# Tuning a nanobody against a NUDIX hydrolase

The starting design was a nanobody modelled against a NUDIX hydrolase, with CDR3 lying along a target loop and helix, and CDR2 and the framework resting on neighbouring strands. All structures and binding outcomes here were computed, not measured.

Target sequence: MKTKFEISAGGVVFKKEEGRVFVVLIAVKGGKIWTLPKGLVEKGEKLEDAALREVKEETGVTGQVIGRIDKIELWFFQTENGEKVRHHKIVYYFLIKYTGGDVEEHDWEVDDVRWFEIEEAMEMASYKKDKAILKKAYEMIKSYAESDS

Starting nanobody: EVQLVESGGGLVQPGGSLRLSCAASGVTFSVILAGWFRQAPGKGREFVATHETENGVDRTNYADSVKGRFTISRDNAGNSVYLQMNSLRAEDTAVYYCLFLANYPPGRRSIYFYWGQGTQVTVSS

Folding the sequences together gives this model.
Amino acid sequence: MKTKFEISAGGVVFKKEEGRVFVVLIAVKGGKIWTLPKGLVEKGEKLEDAALREVKEETGVTGQVIGRIDKIELWFFQTENGEKVRHHKIVYYFLIKYTGGDVEEHDWEVDDVRWFEIEEAMEMASYKKDKAILKKAYEMIKSYAESDS
Amino acid sequence: EVQLVESGGGLVQPGGSLRLSCAASGVTFSVILAGWFRQAPGKGREFVATHETENGVDRTNYADSVKGRFTISRDNAGNSVYLQMNSLRAEDTAVYYCLFLANYPPGRRSIYFYWGQGTQVTVSS
Repeated sequence: MKTKFEISAGGVVFKKEEGRVFVVLIAVKGGKIWTLPKGLVEKGEKLEDAALREVKEETGVTGQVIGRIDKIELWFFQTENGEKVRHHKIVYYFLIKYTGGDVEEHDWEVDDVRWFEIEEAMEMASYKKDKAILKKAYEMIKSYAESDS
Repeated sequence: EVQLVESGGGLVQPGGSLRLSCAASGVTFSVILAGWFRQAPGKGREFVATHETENGVDRTNYADSVKGRFTISRDNAGNSVYLQMNSLRAEDTAVYYCLFLANYPPGRRSIYFYWGQGTQVTVSS
């Protein structure tokens, strides 16, 4: 059984409204799975730029990278052309401050994109790894002061 | 431009050994993670091994198919990564690519992903 290897980048896009923190999740697999936006890093690409590009492509929103949240290693299986393929993926997640764009302009291959209040996002996220990333992001957001001026 | 250059591939009999090397050309990196993947004809890219140093702690990961036979290492001073391949099998025949995640240019916190042109390893009687 072969194993594919991938380096990906993605992010937690946040905004603050009336003292509340909102983040973006995407829905995949027919709307059954809610997860963080992410995708493949290209050769020679800066990881932060890959995260921003994938966020824009998948969610329709743009942002500014504030910092790196964590790195996650993933192992999973997928059927491809009738064959079971093992995937080994390393994903770098970044904290991204929302700057513009509209989640209704998301990529058509993503089933849905929504803003969730962060504690609700932690409940909605389908994967344990995504919940862990959201928790770390929330701690970073709590200490984040909006750039002044 | 940054280029990674692999070397040490070749033709070897089953049970033999090879040592692959990979170095960055013309620049100095601050390497966060180094690794190897391989691609056989008509197949996708396959994970082989990674070496990561974080806060002075080294971590290695190996694909199950190579665990116990291959060893990844890095030199202490530089941007080189190695793959010692022992007890080679026909199934190890592939083009081997090194990969780096590295801070570049020096003094910046930006992280870039690079991989090389590959070196052929052929295990055949």

Numbering runs sequentially along each chain, without an antibody scheme. Nanobody F47, T50 and L99 gathered around target F5, while E52 and D64 formed salt bridges with target K71 and R86. In CDR3, I111 made backbone hydrogen bonding with target L47, and F113 with target G44 and E45.

Every substitution below was made in the nanobody, on the best design so far, which I call the template.

## The hydrophobic face around target F5 and I7

The first mutant combined E54D and L99P. E54, in CDR2, had no steady target contact, and L99, in CDR3, packed on target F5. The pair reduced predicted binding relative to the template. No reliable pose emerged, so there were no new contacts to inspect. Proline removes a backbone NH and restricts the chain, which may have disturbed the base of CDR3, though the two changes were not separated.

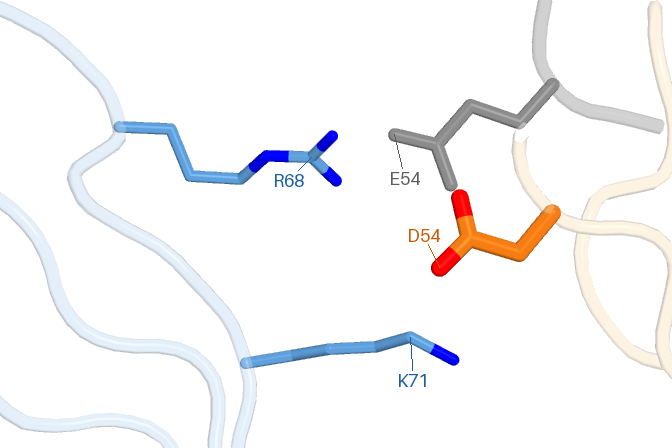
Close-up of E54D with target R68 and K71, showing the old side chain in gray, the new one in orange and target residues in blue. Here and below, any dashes link polar atoms that lie close in one sampled model; the text follows the consensus of the predictions, so the two can differ.

Next came L101R with Y114R, both in CDR3. L101 had rested on target I7, L47 and Y92, and Y114 on target G44. This mutant performed worse than the template in the prediction. Again the model could not place it confidently. Putting a charge against such a nonpolar patch is usually costly, making R101 a plausible cause, but R114 could have contributed.

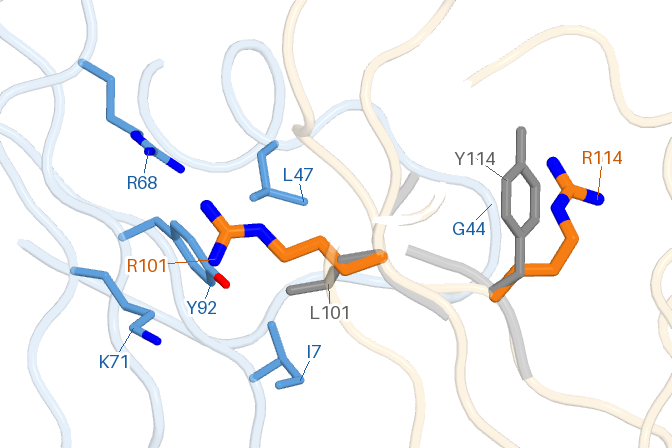
L101R and Y114R, laid onto the earlier design's pose, with target I7, G44, L47, R68, K71 and Y92.

E52Y and L101Y replaced the CDR2 glutamate that paired with target K71 and the leucine facing target I7, L47 and Y92. The computed verdict was that binding worsened. The pose was uncertain here too. Tyrosine and arginine are both longer and more polar than leucine, so position 101 may have had little room for either, although losing the salt bridge was another possible cost.

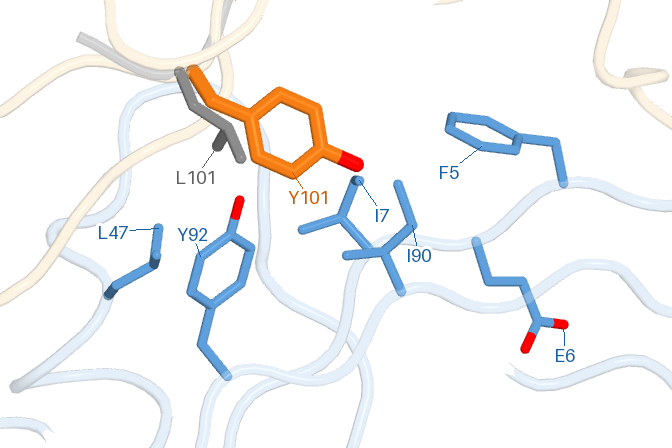
L101Y, laid onto the earlier design's pose, with target F5, E6, I7, L47, I90 and Y92.

## CDR3 along the target loop, and contacts beside F5

F113L changed a CDR3 residue that packed on target I7 and V41 while its backbone bonded to target G44 and E45. The mutant was predicted to engage the target more strongly than the template did. L113 kept V41 and the backbone bonds but no longer reached I7. Elsewhere, L99 lost its packing on target F5, and W115 its hydrogen bond to the backbone at target K43. A shorter contact list does not explain the gain, though leucine may simply have fitted more comfortably. F113L was carried forward.

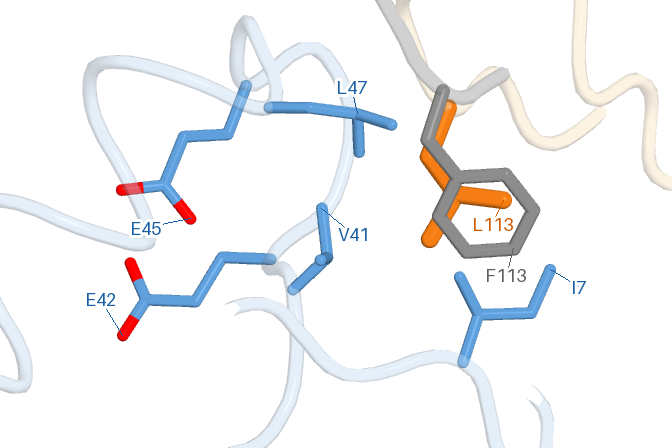
F113L with target I7, V41, E42, E45 and L47.

T50W and S110W put tryptophans where CDR2 T50 touched target F5 and CDR3 S110 touched target K46. Predicted binding strength came out lower than the template's. W50 kept F5 and added packing and a hydrogen bond with target H88, while W110 stayed on K46. However, L101 lost touch with target I7. The added bulk may have nudged the nanobody out of position, offsetting the new contacts.

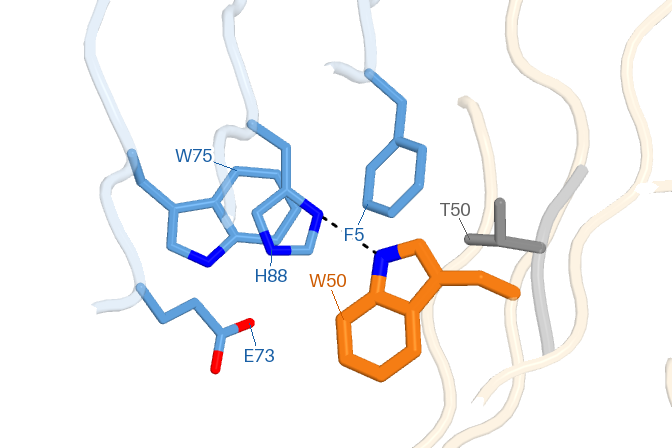
T50W with target F5, E73, W75 and H88.

Y112Q replaced a CDR3 tyrosine lying against target E45 and K46. Its predicted effect on this template was to reduce binding. Q112 held only K46, while neighbouring I111 picked up target R68. Losing the E45 contact may have mattered in this particular setting.

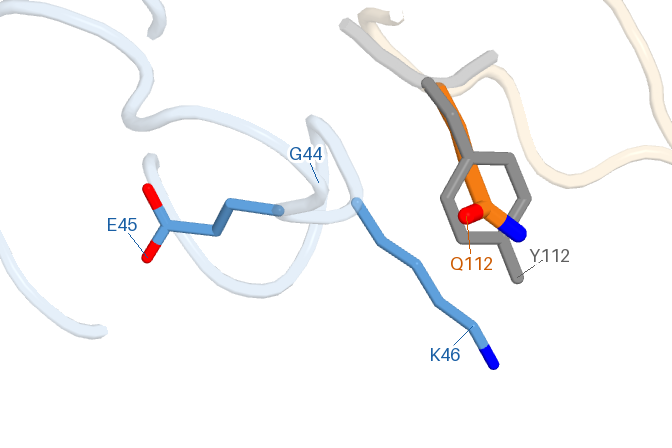
Y112Q with target G44, E45 and K46.

The next mutant paired L33I with I111M. L33, in CDR1, sat on target F5, and I111 both packed on and backbone-bonded to target L47. In the model it performed better than the template. I33 only grazed target F5, I7, I90 and Y92, whereas M111 kept its hold on L47 and extended to target R68 and Y92. Methionine's long, flexible chain probably suited that surface, although the gain belonged to the pair. Both substitutions entered the template.

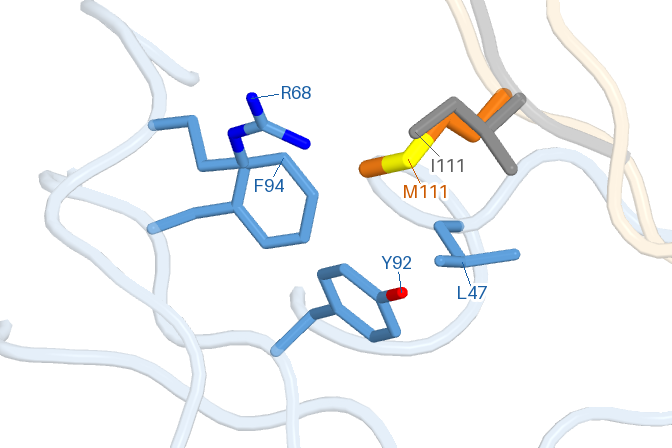
I111M with target L47, R68, Y92 and F94.

S110Y and Y112F altered the residues on either side of M111. By then S110 only brushed target K46 and E48, and Y112 packed on K46. The predicted verdict was weaker binding. Both new rings rested on K46, so the contacts offered no clear explanation. Both mutants with an aromatic at 110 had now fallen short, but each carried a second change.

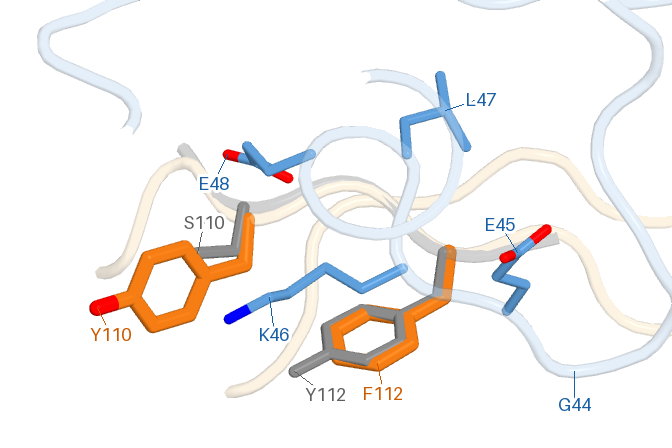
Y112F and S110Y with target G44, E45, K46, L47 and E48.

## Charged patches at target K46, K71 and E73

E52I was tried with S110E. In this template, E52 sat close to the like-charged target E73, and S110 still made only glancing contact with target K46 and E48. The mutant was expected to engage the target more strongly than the template. I52 lightly touched target E73, H88 and I90, and E110 packed on K46. Removing an acid from beside an acid and placing one beside a lysine both made electrostatic sense, though either could have driven the gain. Both were kept.

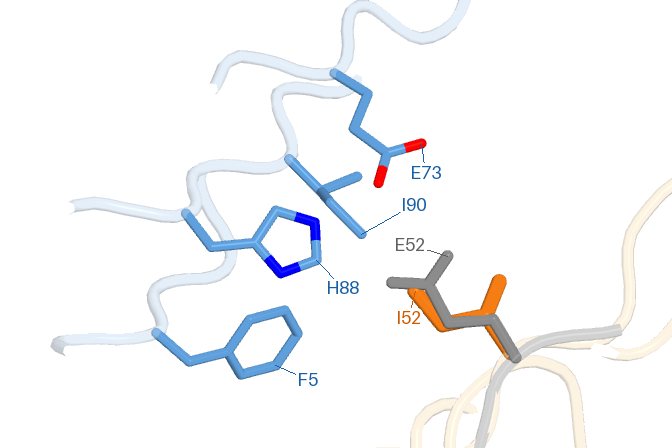
E52I with target F5, E73, H88 and I90.

E54D and Y112Q were then combined. E54 now formed a salt bridge with target K71 while lying near target E73, and Y112 packed on target K46. Predicted binding strength was level with the template's. D54 kept the bridge without the close approach to E73. Q112 packed along target G44, E45 and K46 and hydrogen bonded to the G44 backbone, while E110 lost its packing on K46. These gains and losses may have cancelled. Aspartate being tolerated here also cast more suspicion on L99P in the first mutant.

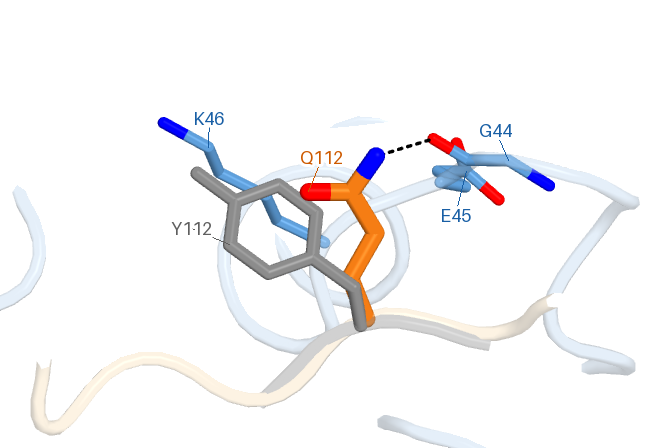
Y112Q with target G44, E45 and K46.

Another mutant joined N103E to Y112Q, changing a CDR3 asparagine with no steady contact and the tyrosine on target K46. It did essentially nothing to predicted binding. E103 found no partner, and Q112 again lay along target G44 to K46, bonding to the G44 backbone. E110 traded packing on K46 for a salt bridge with it, but also approached target E48, whose like charge may have offset the benefit.

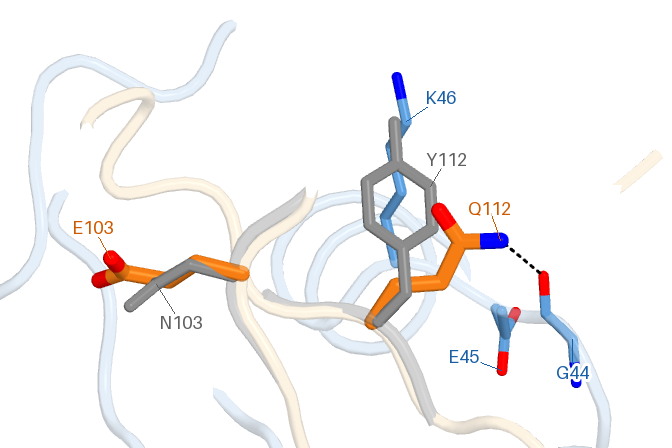
Y112Q and N103E with target G44, E45 and K46.

## The nonpolar side chains of CDR3

L101Y and L113I changed two leucines. L101 packed on target L47 and Y92, and L113 on target V41, with its backbone bonded to target G44 and E45. The mutant performed far worse than the template in the prediction. It had no dependable pose, like every mutant that replaced L101. Crowding by tyrosine was a likely factor, but isoleucine, which branches next to the backbone, may also have strained position 113.

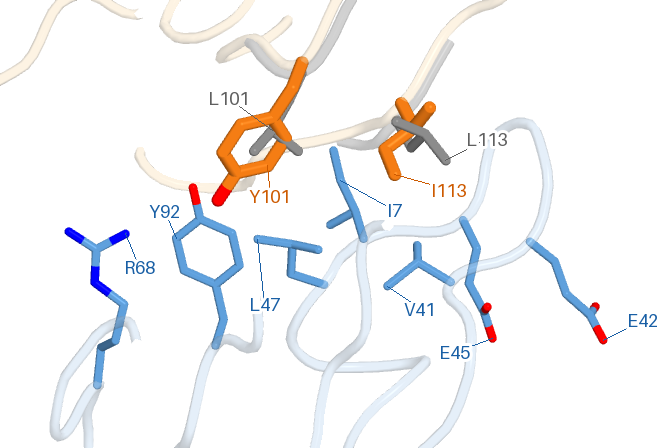
L113I and L101Y with target I7, V41, E42, E45, L47, R68 and Y92.

E54V and L99M replaced the acid bridging to target K71 and a leucine that now only skimmed target I7. Computed binding held steady. V54 had no lasting contact, while M99 reached target F5 and I7. R59 lost its unfavourable closeness to K71, and Y62 its backbone hydrogen bond to target R86. Better packing may have balanced the lost polar contacts, or none of these mattered much.

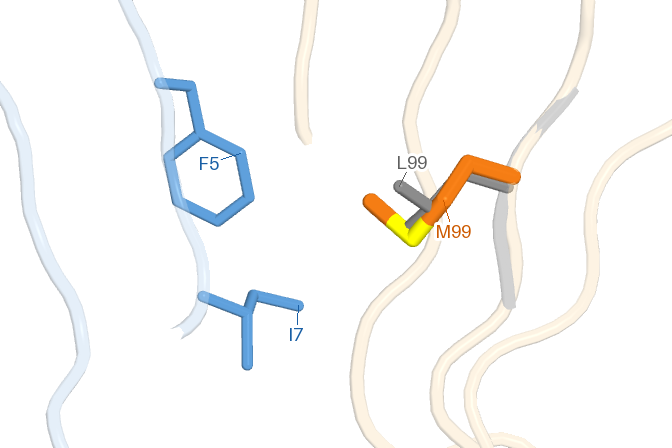
L99M with target F5 and I7.

## The CDR2 and CDR3 loops

Y112Q was also tested alone on this template, where the tyrosine packed on target K46. The mutant was predicted to engage the target about as strongly as the template did. Q112 again bonded to the target G44 backbone and packed along G44 to K46, and E110 swapped packing for a salt bridge to K46, near target E48. The same substitution had hurt earlier, when it made neither the G44 bond nor the E45 contact, so its effect apparently depended on its surroundings.

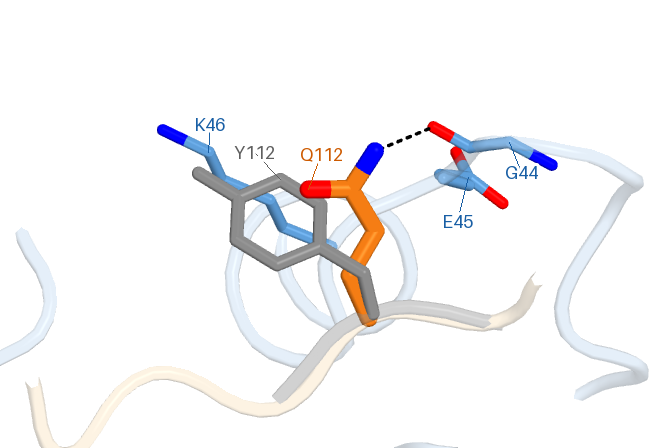
Y112Q with target G44, E45 and K46.

R109S removed a CDR3 arginine that had no steady target contact. Predicted binding strength stayed level with the template's. Serine made no lasting contact either, suggesting that this side chain contributed little to the interface.

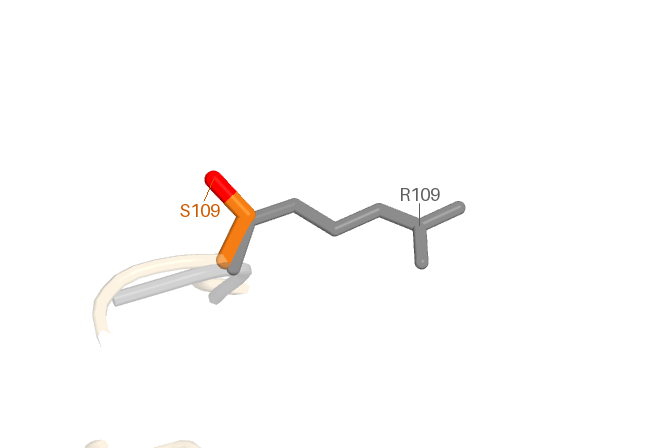
R109S, with no target residue close enough to be drawn.

D58A removed a CDR2 aspartate, also without a steady target partner. It left predicted binding essentially unchanged. Alanine likewise stayed clear of the target, so the charge was probably too distant to matter.

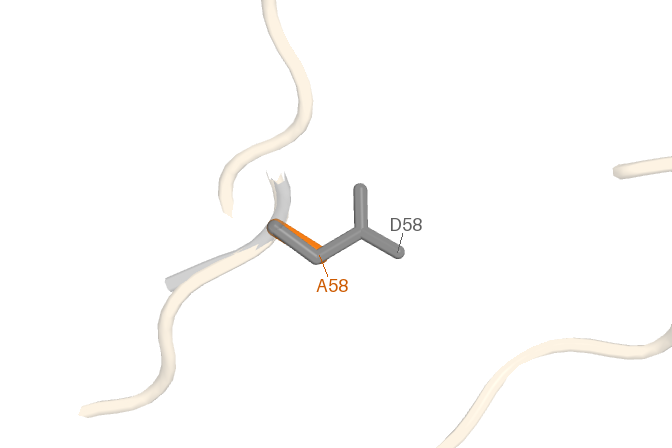
D58A, with no target residue close enough to be drawn.

R59L was paired with L113I. R59, in CDR2, formed a salt bridge with target E73 while lying near target K71, and L113 packed on target V41 and backbone-bonded to target G44 and E45. Computationally, this mutant performed far worse than the template. L59 made no steady contact, and E54 was no longer close to E73. I113 kept V41 and gained target I7, but lost the backbone bond to E45. Both L113I mutants dropped sharply, which suggested that branching there disturbed the backbone pairing, though losing the R59 bridge could also explain this one.

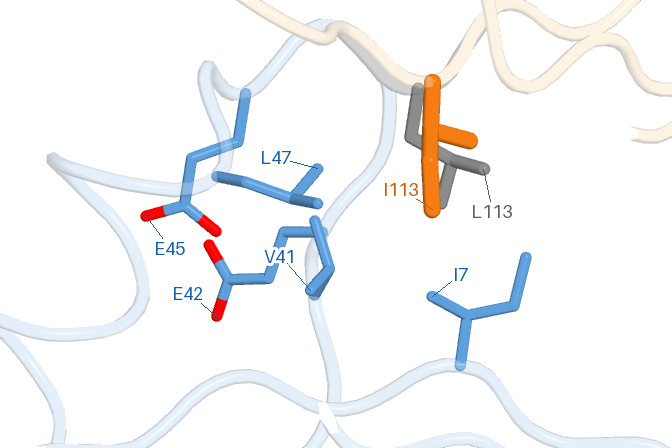
L113I with target I7, V41, E42, E45 and L47.

## The whole interface

The best design overall was the template carrying L33I, E52I, S110E, I111M and F113L. Its predicted binding was far better than the starting design's, and its modelled interface was confident.

Final nanobody: EVQLVESGGGLVQPGGSLRLSCAASGVTFSVIIAGWFRQAPGKGREFVATHITENGVDRTNYADSVKGRFTISRDNAGNSVYLQMNSLRAEDTAVYYCLFLANYPPGRREMYLYWGQGTQVTVSS

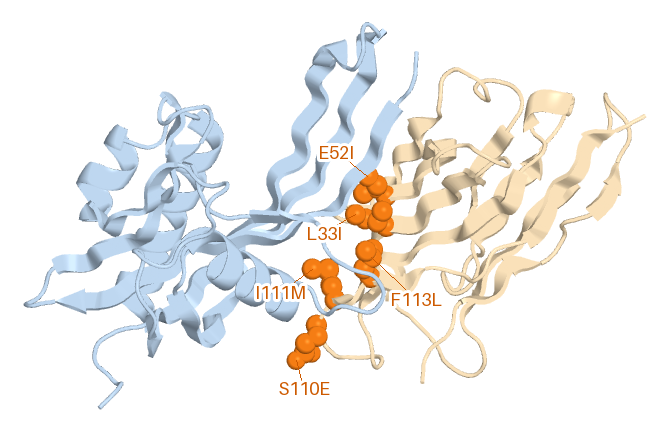
The whole final complex, with the target in pale blue, the nanobody in pale orange and side chains that differ from the start as orange spheres.

On this target, the predictions favored a CDR3 whose backbone paired with target G44, E45 and L47, supported by moderately sized nonpolar side chains. These were leucine at 113 against target V41, methionine at 111 across target L47, R68 and Y92, and leucine at 101 on target L47 and Y92. Nanobody I33, F37, F47 and T50 formed a second cluster around target F5.

The favored design also matched charges, with nanobody E54, R59 and D64 opposite target K71, E73 and R86, E110 beside target K46, and an uncharged residue at 52 near target E73. Nanobody positions 54, 58, 103 and 109 appeared forgiving, as did 112 in the final template.

The predictions argued against arginine or tyrosine at nanobody position 101, isoleucine at 113, proline at 99, large aromatics at 50, 52 or 110, and giving up R59 or Y114. All of those warnings came from paired substitutions, so they remained suspicions about the individual positions.